A site crowded with arginines and lysines, yet interrupted by nonpolar side chains, poses a two-part chemical problem: a binder has to accommodate the charge while covering the greasy surface. The target here was a bis(5'-nucleosyl)-tetraphosphatase (symmetrical) from a Dehalococcoidia bacterium. Every structure and binding effect described below was computed, not measured.

Target sequence: MITLPCRVAERTASLPDELAAHLLRVRKLARKLAKRHGVDRDASELGAACHDLARHMKPEDLLEEAARLEIPVHPMERRVPIMLHGPVAARWLERDGEISDPRVIESVRYHTTGKSGMSDVSRVVFLADKLEPKKVKRRPNLKEVLQLAKVDIDTALLEYLNRHIVRRVERGDLLHPRMLEFRNELIVGFPENEVVSGQDMAVEQGVR

Starting minibinder, 73 residues: MTNEEFKKLKKAKVEAARAKFPDLTGEEQVQALKDVMSELHDVMIDAGLDFEEIADNDAELYALLDEVKRENQ

Predicted structure:
């Protein structure tokens, strides 16, 4: 376990107990996944340690804080302000000045939706947040996604995103466009998307 | 508290707030729902609901808030 920067440690100390415990579980899993896949372990753990620093904030306070911090707010995020806790925490870290690694800041900013082109550090933090032991205990079907994550990060990402998007569509819920863009990037990158016939290439251009 | 127990509490709190609407201005109706949302957020955090559970419940409450805002335009 890394030693946290001073301002990060202060922010963590003020969190509700259950949220602080969640951060510890995510740190442990992020470091473990990073080691397994040859990803920067300290950067992954630090991103995990920071990802939820603003998650306790009330929705209206997140909107006010985003405005104060000059964070662009997507119309969908205005309808679901808790989605701003990643961007808010990331901007706090930028202003605190303790973390210079842009992969760590990125992992915090985009940990809820993912982002096209995000680093392996950010991909590890995303999965660790979704798959930490308490979440798998609450939703045992996530155990399959965790097993995929032990073999291949991007395979686990795609499986998680597919399940999540299907659930939101079935419920008639909003989908953040950043998540869809990230999911589509993963689809294009998998070997089974290689052309077997010319017909397959036309479908892959996203006419839908 | 389970997510189902929370949903039951949410329904009761929203219904209690809406029961007061005939005596409230549109601005007061909006504020009454914001107060319920603030209270329920604390409940969800204290109960240890995860981000997805919180986001799902908040999305429902914000949709209701938007509906009330439109009714008062």
């Amino acid at each position: 376990m890394i030693t946290l920067p001073c301002r990060v440690a202060e922010r963590t100390a003020s969190l509700p107990d259950e949220l602080a415990a969640h951060l510890l579980r995510v740190r442990k899993l992020a470091r473990k996944l990073a080691k397994r896949h040859g990803v920067d372990r300290d950067a992954s753990e630090l991103g995990a340690a920071c990802h939820d620093l603003a998650r306790h904030m009330k929705p209206e306070d997140l909107l006010e804080e985003a405005a104060r911090l000059e964070i662009p707010v997507h119309p969908m995020e205005r309808r679901v302000p808790i989605m701003l806790h990643g961007p808010v925490a990331a901007r706090w870290l930028e202003r605190d000045g303790e973390i210079s690694d842009p992969r760590v800041i990125e992992s915090v900013r985009y940990h809820t939706t993912g982002k096209s082109g995000m680093s392996d550090v950010s991909r590890v933090v995303f999965l660790a947040d979704k798959l930490e032991p308490k979440k798998v205990k609450r939703r045992p079907n996530l155990k399959e996604v965790l097993q995929l994550a032990k073999v291949d990060i991007d395979t686990a990402l795609l499986e998680y995103l597919n399940r999540h998007i299907v659930r939101r569509v079935e419920r008639g819920d909003l989908l953040h466009p950043r998540m869809l863009e990230f999911r589509n990037e993963l689809i294009v990158g998998f070997p089974e998307n290689e052309v077997v016939s010319g017909q397959d290439m036309a479908v892959e251009q996203g006419v839908r | 508290m389970t997510n189902e127990e929370f949903k039951k509490l949410k329904k009761a709190k929203v219904e209690a707030a809406r029961a007061k609407f005939p005596d409230l201005t549109g601005e007061e109706q909006v504020q009454a729902l914001k107060d319920v949302m603030s209270e329920l957020h604390d409940v969800m955090i204290d109960a240890g609901l995860d981000f997805e559970e919180i986001a799902d419940n908040d999305a429902e409450l914000y949709a209701l808030l938007d509906e009330v805002k439109r009714e008062n335009q």

The binder approached with helix 2, helix 3 and the loop between them. Helix 2 lay along the target's His56 to Pro59, while binder Phe51 sat against target Ile82, Met83, His85 and Thr112. Each mutation was made on the best design so far.

## Design 1: p.Ile45Arg

Predicted affinity annotation (p.Ile45Arg): a large decline from the starting design. In helix 2, Ile45 had rested against target Pro16 and His56; arginine kept only Pro16. Binder His41 lost its backbone hydrogen bond to His56 and its contact with Met57, and binder Asp50 lost its salt bridge to Arg139. A long cation probably suited this spot, near target Arg55, less well than a compact hydrocarbon. Ile45 stayed.

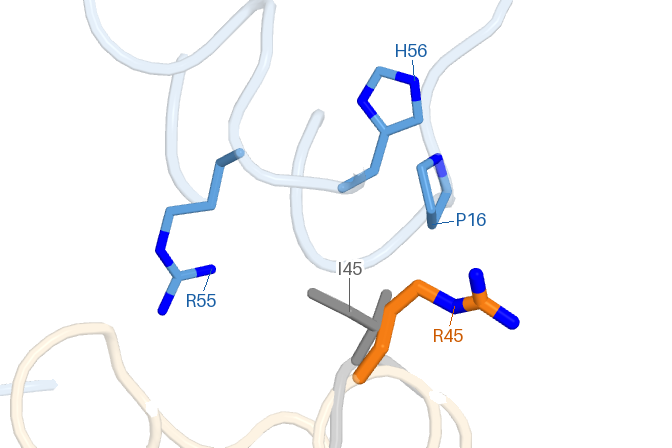
Binder p.Ile45Arg with target Pro16, Arg55 and His56; in close-ups the old side chain is gray, the new one orange and target residues blue. Only one of the repeated predictions is pictured each time, with dashes for its possible hydrogen bonds; some don't hold up in repeat predictions, and the text doesn't count them.

## Design 2: p.Ala59Val

The p.Ala59Val variant, set against the starting design, was predicted to be a roughly equivalent binder. Ala59 in helix 3 had only grazed target Arg79 and Val80. Valine made fuller contact with Val80, but binder Tyr62 lost its hydrogen bond to target Glu60 and its packing against Arg79. Gain and loss may have cancelled, and alanine was retained.

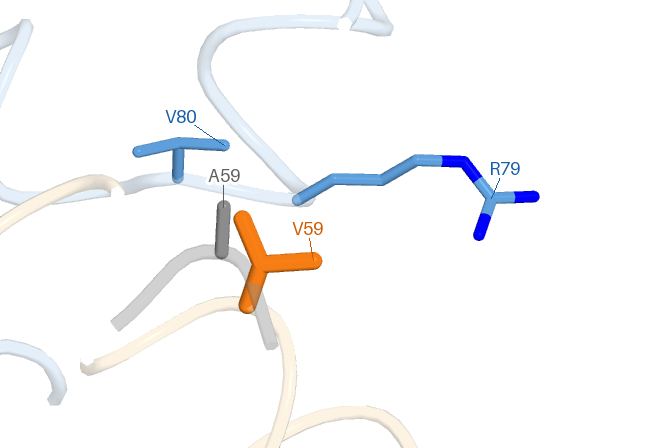
Binder p.Ala59Val with target Arg79 and Val80.

## Design 3: p.His41Trp

p.His41Trp vs. the starting design: predicted weaker. Like histidine, tryptophan at this helix 2 position hydrogen-bonded to the backbone of target His56 and Met57 and lay against Met57, Lys58 and Pro59. It also reached Ile82. However, binder Lys34 left target Glu60, Tyr62 left Pro59, and the salt bridge from Asp50 to target Arg139 broke. The larger ring may have disturbed the surrounding fit, and His41 was kept.

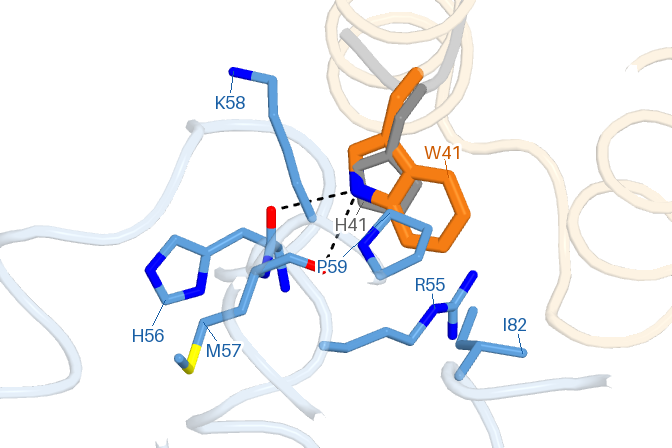
Binder p.His41Trp with target Arg55, His56, Met57, Lys58, Pro59 and Ile82.

## Design 4: p.Ala55Gln

Relative to the starting design, p.Ala55Gln seemed in the model to favor complex formation. Alanine in helix 3 had scarcely reached target Val80 and Ile82, whereas glutamine extended to Arg168. Target Arg171 also joined in, forming a backbone hydrogen bond and packing contact with binder Asp56 and a salt bridge with binder Glu60. These gains apparently outweighed the lost contacts of binder Lys34, Glu52 and Tyr62 with target Glu60, His164 and Pro59, respectively. This became the best design so far.

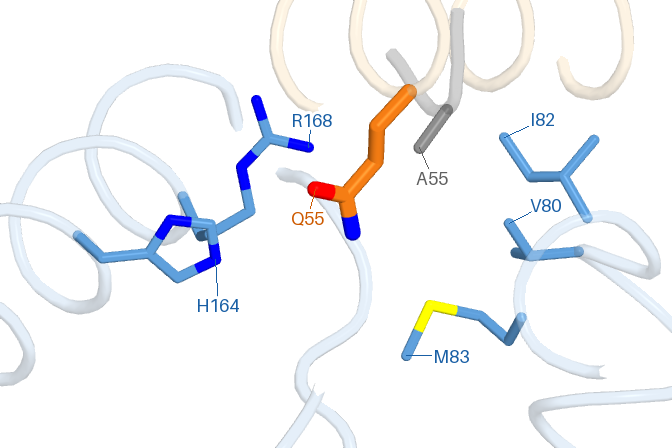
Binder p.Ala55Gln with target Val80, Ile82, Met83, His164 and Arg168.

## Design 5: p.Asp58Tyr

Predicted affinity annotation (p.Asp58Tyr): an improvement over the best design so far. Asp58 in helix 3 had placed a carboxylate against the nonpolar target Ile82. Tyrosine covered both Ile82 and Pro59, while binder His41 gave up its own contact with Pro59. An aromatic face was plausibly a better partner than a charge for these hydrocarbon side chains. Tyr58 was carried forward with Gln55.

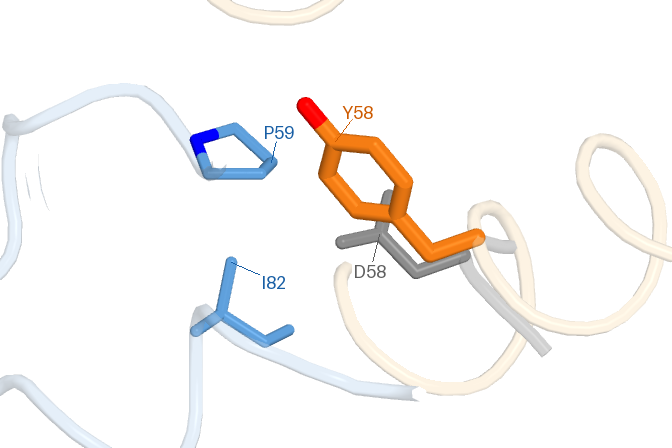
Binder p.Asp58Tyr with target Pro59 and Ile82.

## Design 6: p.Tyr58Ser

The p.Tyr58Ser variant, set against the best design so far, was a weaker binder by prediction. Serine lost target Pro59 and only brushed Ile82. Binder His41 and Tyr62 took up contact with Pro59, and Asp50 gained a salt bridge to target Arg138, without making up the difference. A hydroxyl on a short side chain seemed no substitute for tyrosine, which stayed.

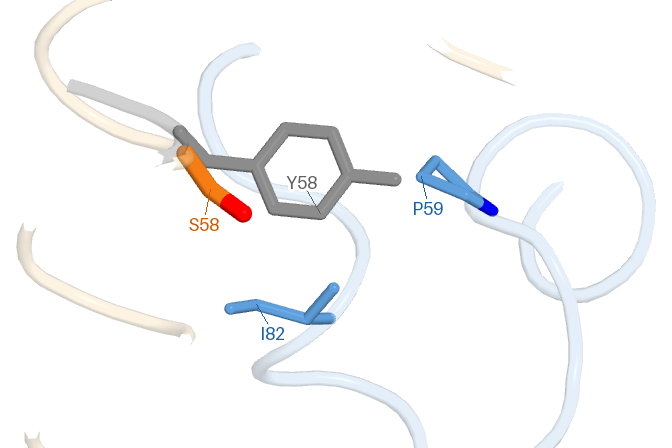
Binder p.Tyr58Ser with target Pro59 and Ile82.

## Design 7: p.Asp56Trp

p.Asp56Trp vs. the best design so far: far weaker, as computed. From helix 3, Asp56 had formed salt bridges with target Arg167, Arg168 and Arg171, despite the like charge of Asp173 nearby. Tryptophan merely skimmed Asp173, and the binder shifted. New contacts appeared, including a salt bridge from binder Glu52 to target Lys130, but binder Leu49, Asp50 and Glu53 lost their links to target Arg55, Arg139 and Arg138, respectively. A bulky neutral ring had probably replaced an electrostatic anchor. The mutation was dropped.

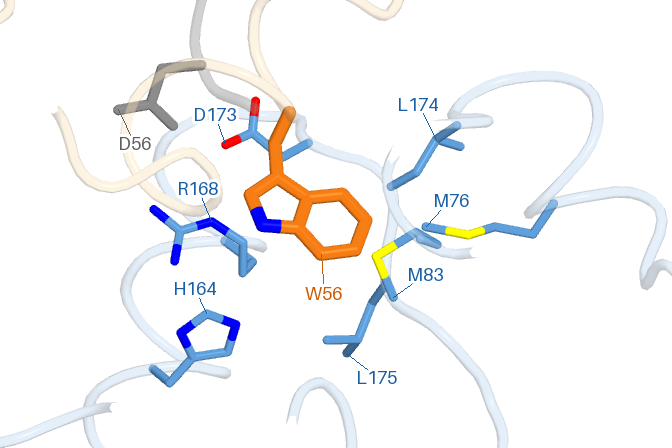
Binder p.Asp56Trp with target Met76, Met83, His164, Arg168, Asp173, Leu174 and Leu175.

## Design 8: p.Ile54Thr

Relative to the best design so far, p.Ile54Thr was predicted to disfavor complex formation. Ile54 in helix 3 had been in only light contact with target Arg55 and Ile82. Threonine lay against both and hydrogen-bonded to Arg55, and helix 2 gained some packing. Yet the backbone of binder Leu49 lost its hydrogen bond to Arg55, and Glu53 lost its salt bridge to target Arg139. The hydroxyl may have competed with the loop for Arg55. Isoleucine was retained.

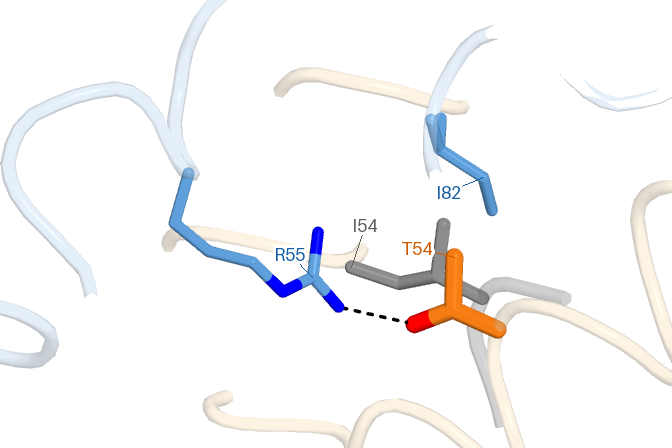
Binder p.Ile54Thr with target Arg55 and Ile82.

## Design 9: p.Gln55Asn

Predicted affinity annotation (p.Gln55Asn): a steep decline from the best design so far. Shorter by one methylene, asparagine no longer met target Arg168. It hydrogen-bonded to the backbone of target Arg79 instead, with the binder in a different pose. An amide alone was apparently not enough, which suggested that reach mattered here. Gln55 remained.

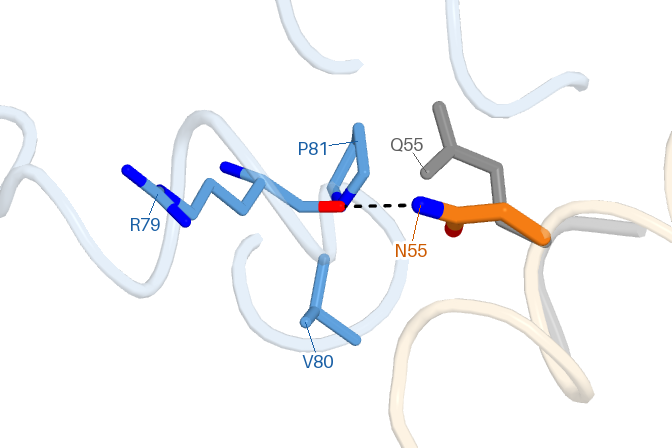
Binder p.Gln55Asn with target Arg79, Val80 and Pro81, the old binder laid onto the new pose.

## Design 10: p.Asp56Glu

The p.Asp56Glu variant was modelled as about equivalent in binding to the best design so far. Glutamate kept the salt bridges to target Arg167 and Arg171 and still leaned on Arg171. It lost the Arg168 bridge and the backbone hydrogen bond, but also escaped the like charge of target Asp173. Together with the tryptophan result, this suggested that negative charge mattered more than exact length. Asp56 stayed.

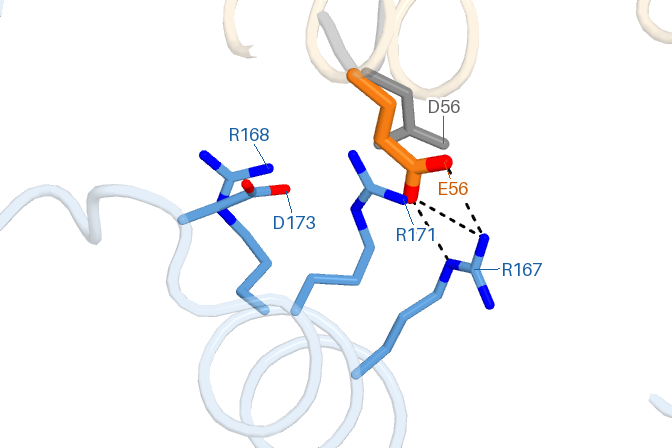
Binder p.Asp56Glu with target Arg167, Arg168, Arg171 and Asp173.

## Design 11: p.Gln55Met

p.Gln55Met vs. the best design so far: about equivalent in predicted affinity. Methionine traded glutamine's contact with target Arg168 for the nonpolar Val80, Ile82 and Met83, while binder Glu53 lost its salt bridge to target Arg139. Both long side chains had now fared better than alanine or asparagine, so length seemed more important than polarity at position 55. Glutamine was kept.

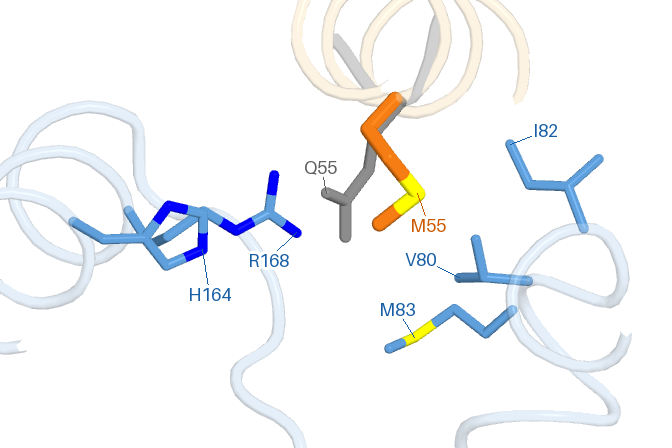
Binder p.Gln55Met with target Val80, Ile82, Met83, His164 and Arg168.

## Design 12: p.Glu52Lys

Relative to the best design so far, p.Glu52Lys seemed in the model to strongly disfavor complex formation. Glu52 in helix 3 had made only glancing contact with target Arg139, Tyr160, His164, Arg167 and Arg168. Lysine brought a positive charge close to Arg139 and Arg167. Repulsion was the likely cause, since charges interact even where side chains hardly meet. Glu52 was retained.

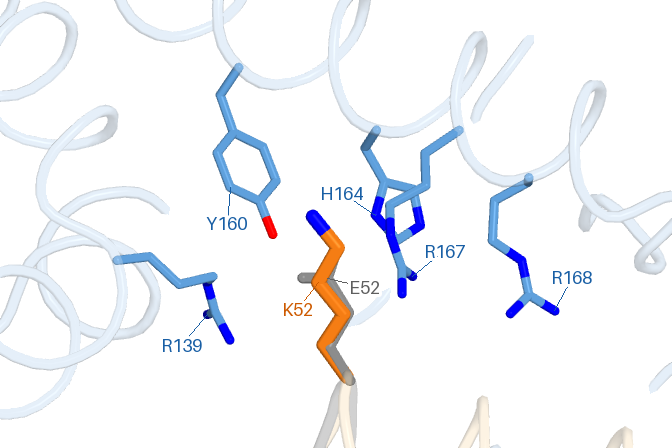
Binder p.Glu52Lys with target Arg139, Tyr160, His164, Arg167 and Arg168.

## Design 13: p.Ile54Leu

Predicted affinity annotation (p.Ile54Leu): no real departure from the best design so far. Leucine sat more fully against target Arg55 and Ile82 than isoleucine had. Unlike threonine, it offered no competing hydroxyl and left the loop's hydrogen bond to Arg55 intact. The position seemed to accept either hydrocarbon shape, and Ile54 stayed.

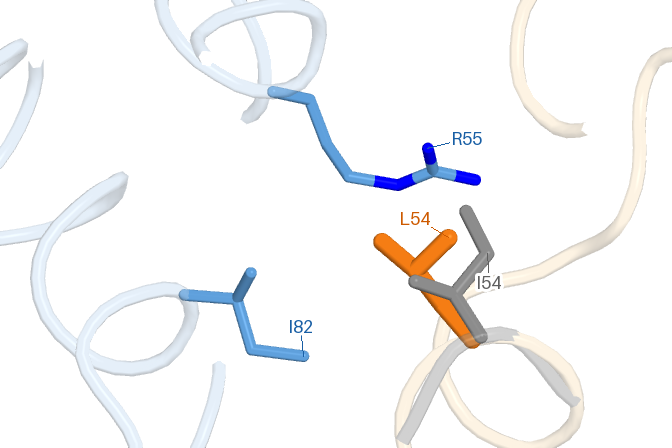
Binder p.Ile54Leu with target Arg55 and Ile82.

## Design 14: p.Asn57His

The p.Asn57His variant, set against the best design so far, was expected to bind about equally well. Neither asparagine nor histidine at this helix 3 position made lasting contact with the target, which probably explained the indifference. The mutation was not carried forward.

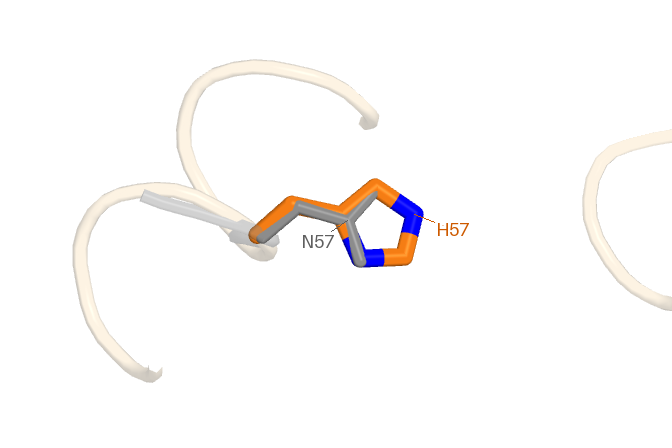
Binder p.Asn57His, with no target residue close enough to be drawn.

## Design 15: p.Tyr58Ala

p.Tyr58Ala vs. the best design so far: predicted weaker. Like serine, alanine lost target Pro59 and hardly reached Ile82. Binder His41 returned to Pro59 and Glu52 settled against target Arg139, but these contacts did not compensate. A methyl group was presumably too small to cover the patch, and tyrosine stayed.

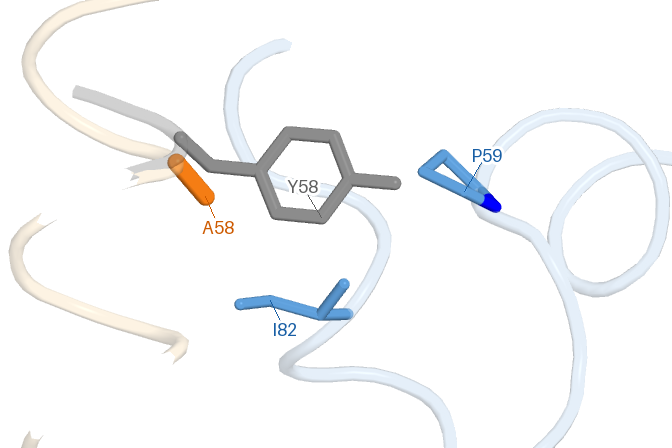
Binder p.Tyr58Ala with target Pro59 and Ile82.

## Design 16: p.Tyr58Phe

Relative to the best design so far, p.Tyr58Phe was computed to disfavor complex formation. Phenylalanine covered target Pro59 and Ile82 as tyrosine had, yet binder His41 lost its hydrogen bonds to the backbone of target His56 and Met57. Ring and hydroxyl therefore both seemed to matter. The hydroxyl may have helped position His41, though the contacts did not show how. Tyr58 was kept.

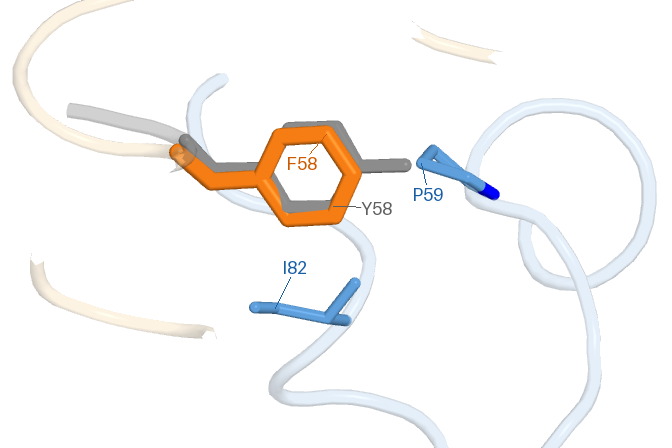
Binder p.Tyr58Phe with target Pro59 and Ile82.

## The resulting binder

The best design overall was design 5, carrying p.Ala55Gln + p.Asp58Tyr. It was predicted to be far better than the start, and its interface was modelled with confidence.

Final sequence: MTNEEFKKLKKAKVEAARAKFPDLTGEEQVQALKDVMSELHDVMIDAGLDFEEIQDNYAELYALLDEVKRENQ

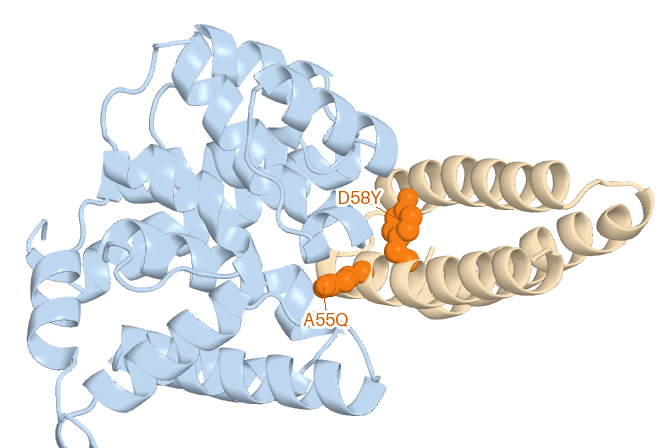
The whole final complex, with the target pale blue, the binder pale orange and the side chains that differ from the start as orange spheres.

## What the target asks of a binder

The predictions favored an acidic face toward the target's arginines. Binder position 56 wanted aspartate or glutamate beside Arg167 and Arg171, and position 52 preferred glutamate to lysine. Binder Asp42, Asp50, Glu53, Glu60 and Asp66 also formed salt bridges, with target Lys58, Arg138, Arg139, Arg171 and Arg79 among them, but were never varied.

For the less polar surface, the predictions favored tyrosine at binder position 58 over target Pro59 and Ile82, a long glutamine or methionine at 55, and isoleucine or leucine at 54. Phe51, also unvaried, remained against target Ile82, Met83, His85 and Thr112. In helix 2, the favored residues were His41, bonding to the target backbone, and Ile45, against target Pro16 and His56. Binder positions 57 and 59 tolerated the substitutions tried.

The changes to avoid, by prediction, were positive charge at 45 or 52, tryptophan at 41 or 56, threonine at 54, a shortened side chain at 55, and loss of either the ring or the hydroxyl at 58. An added local contact was no guarantee of progress when established hydrogen bonds and salt bridges were lost elsewhere.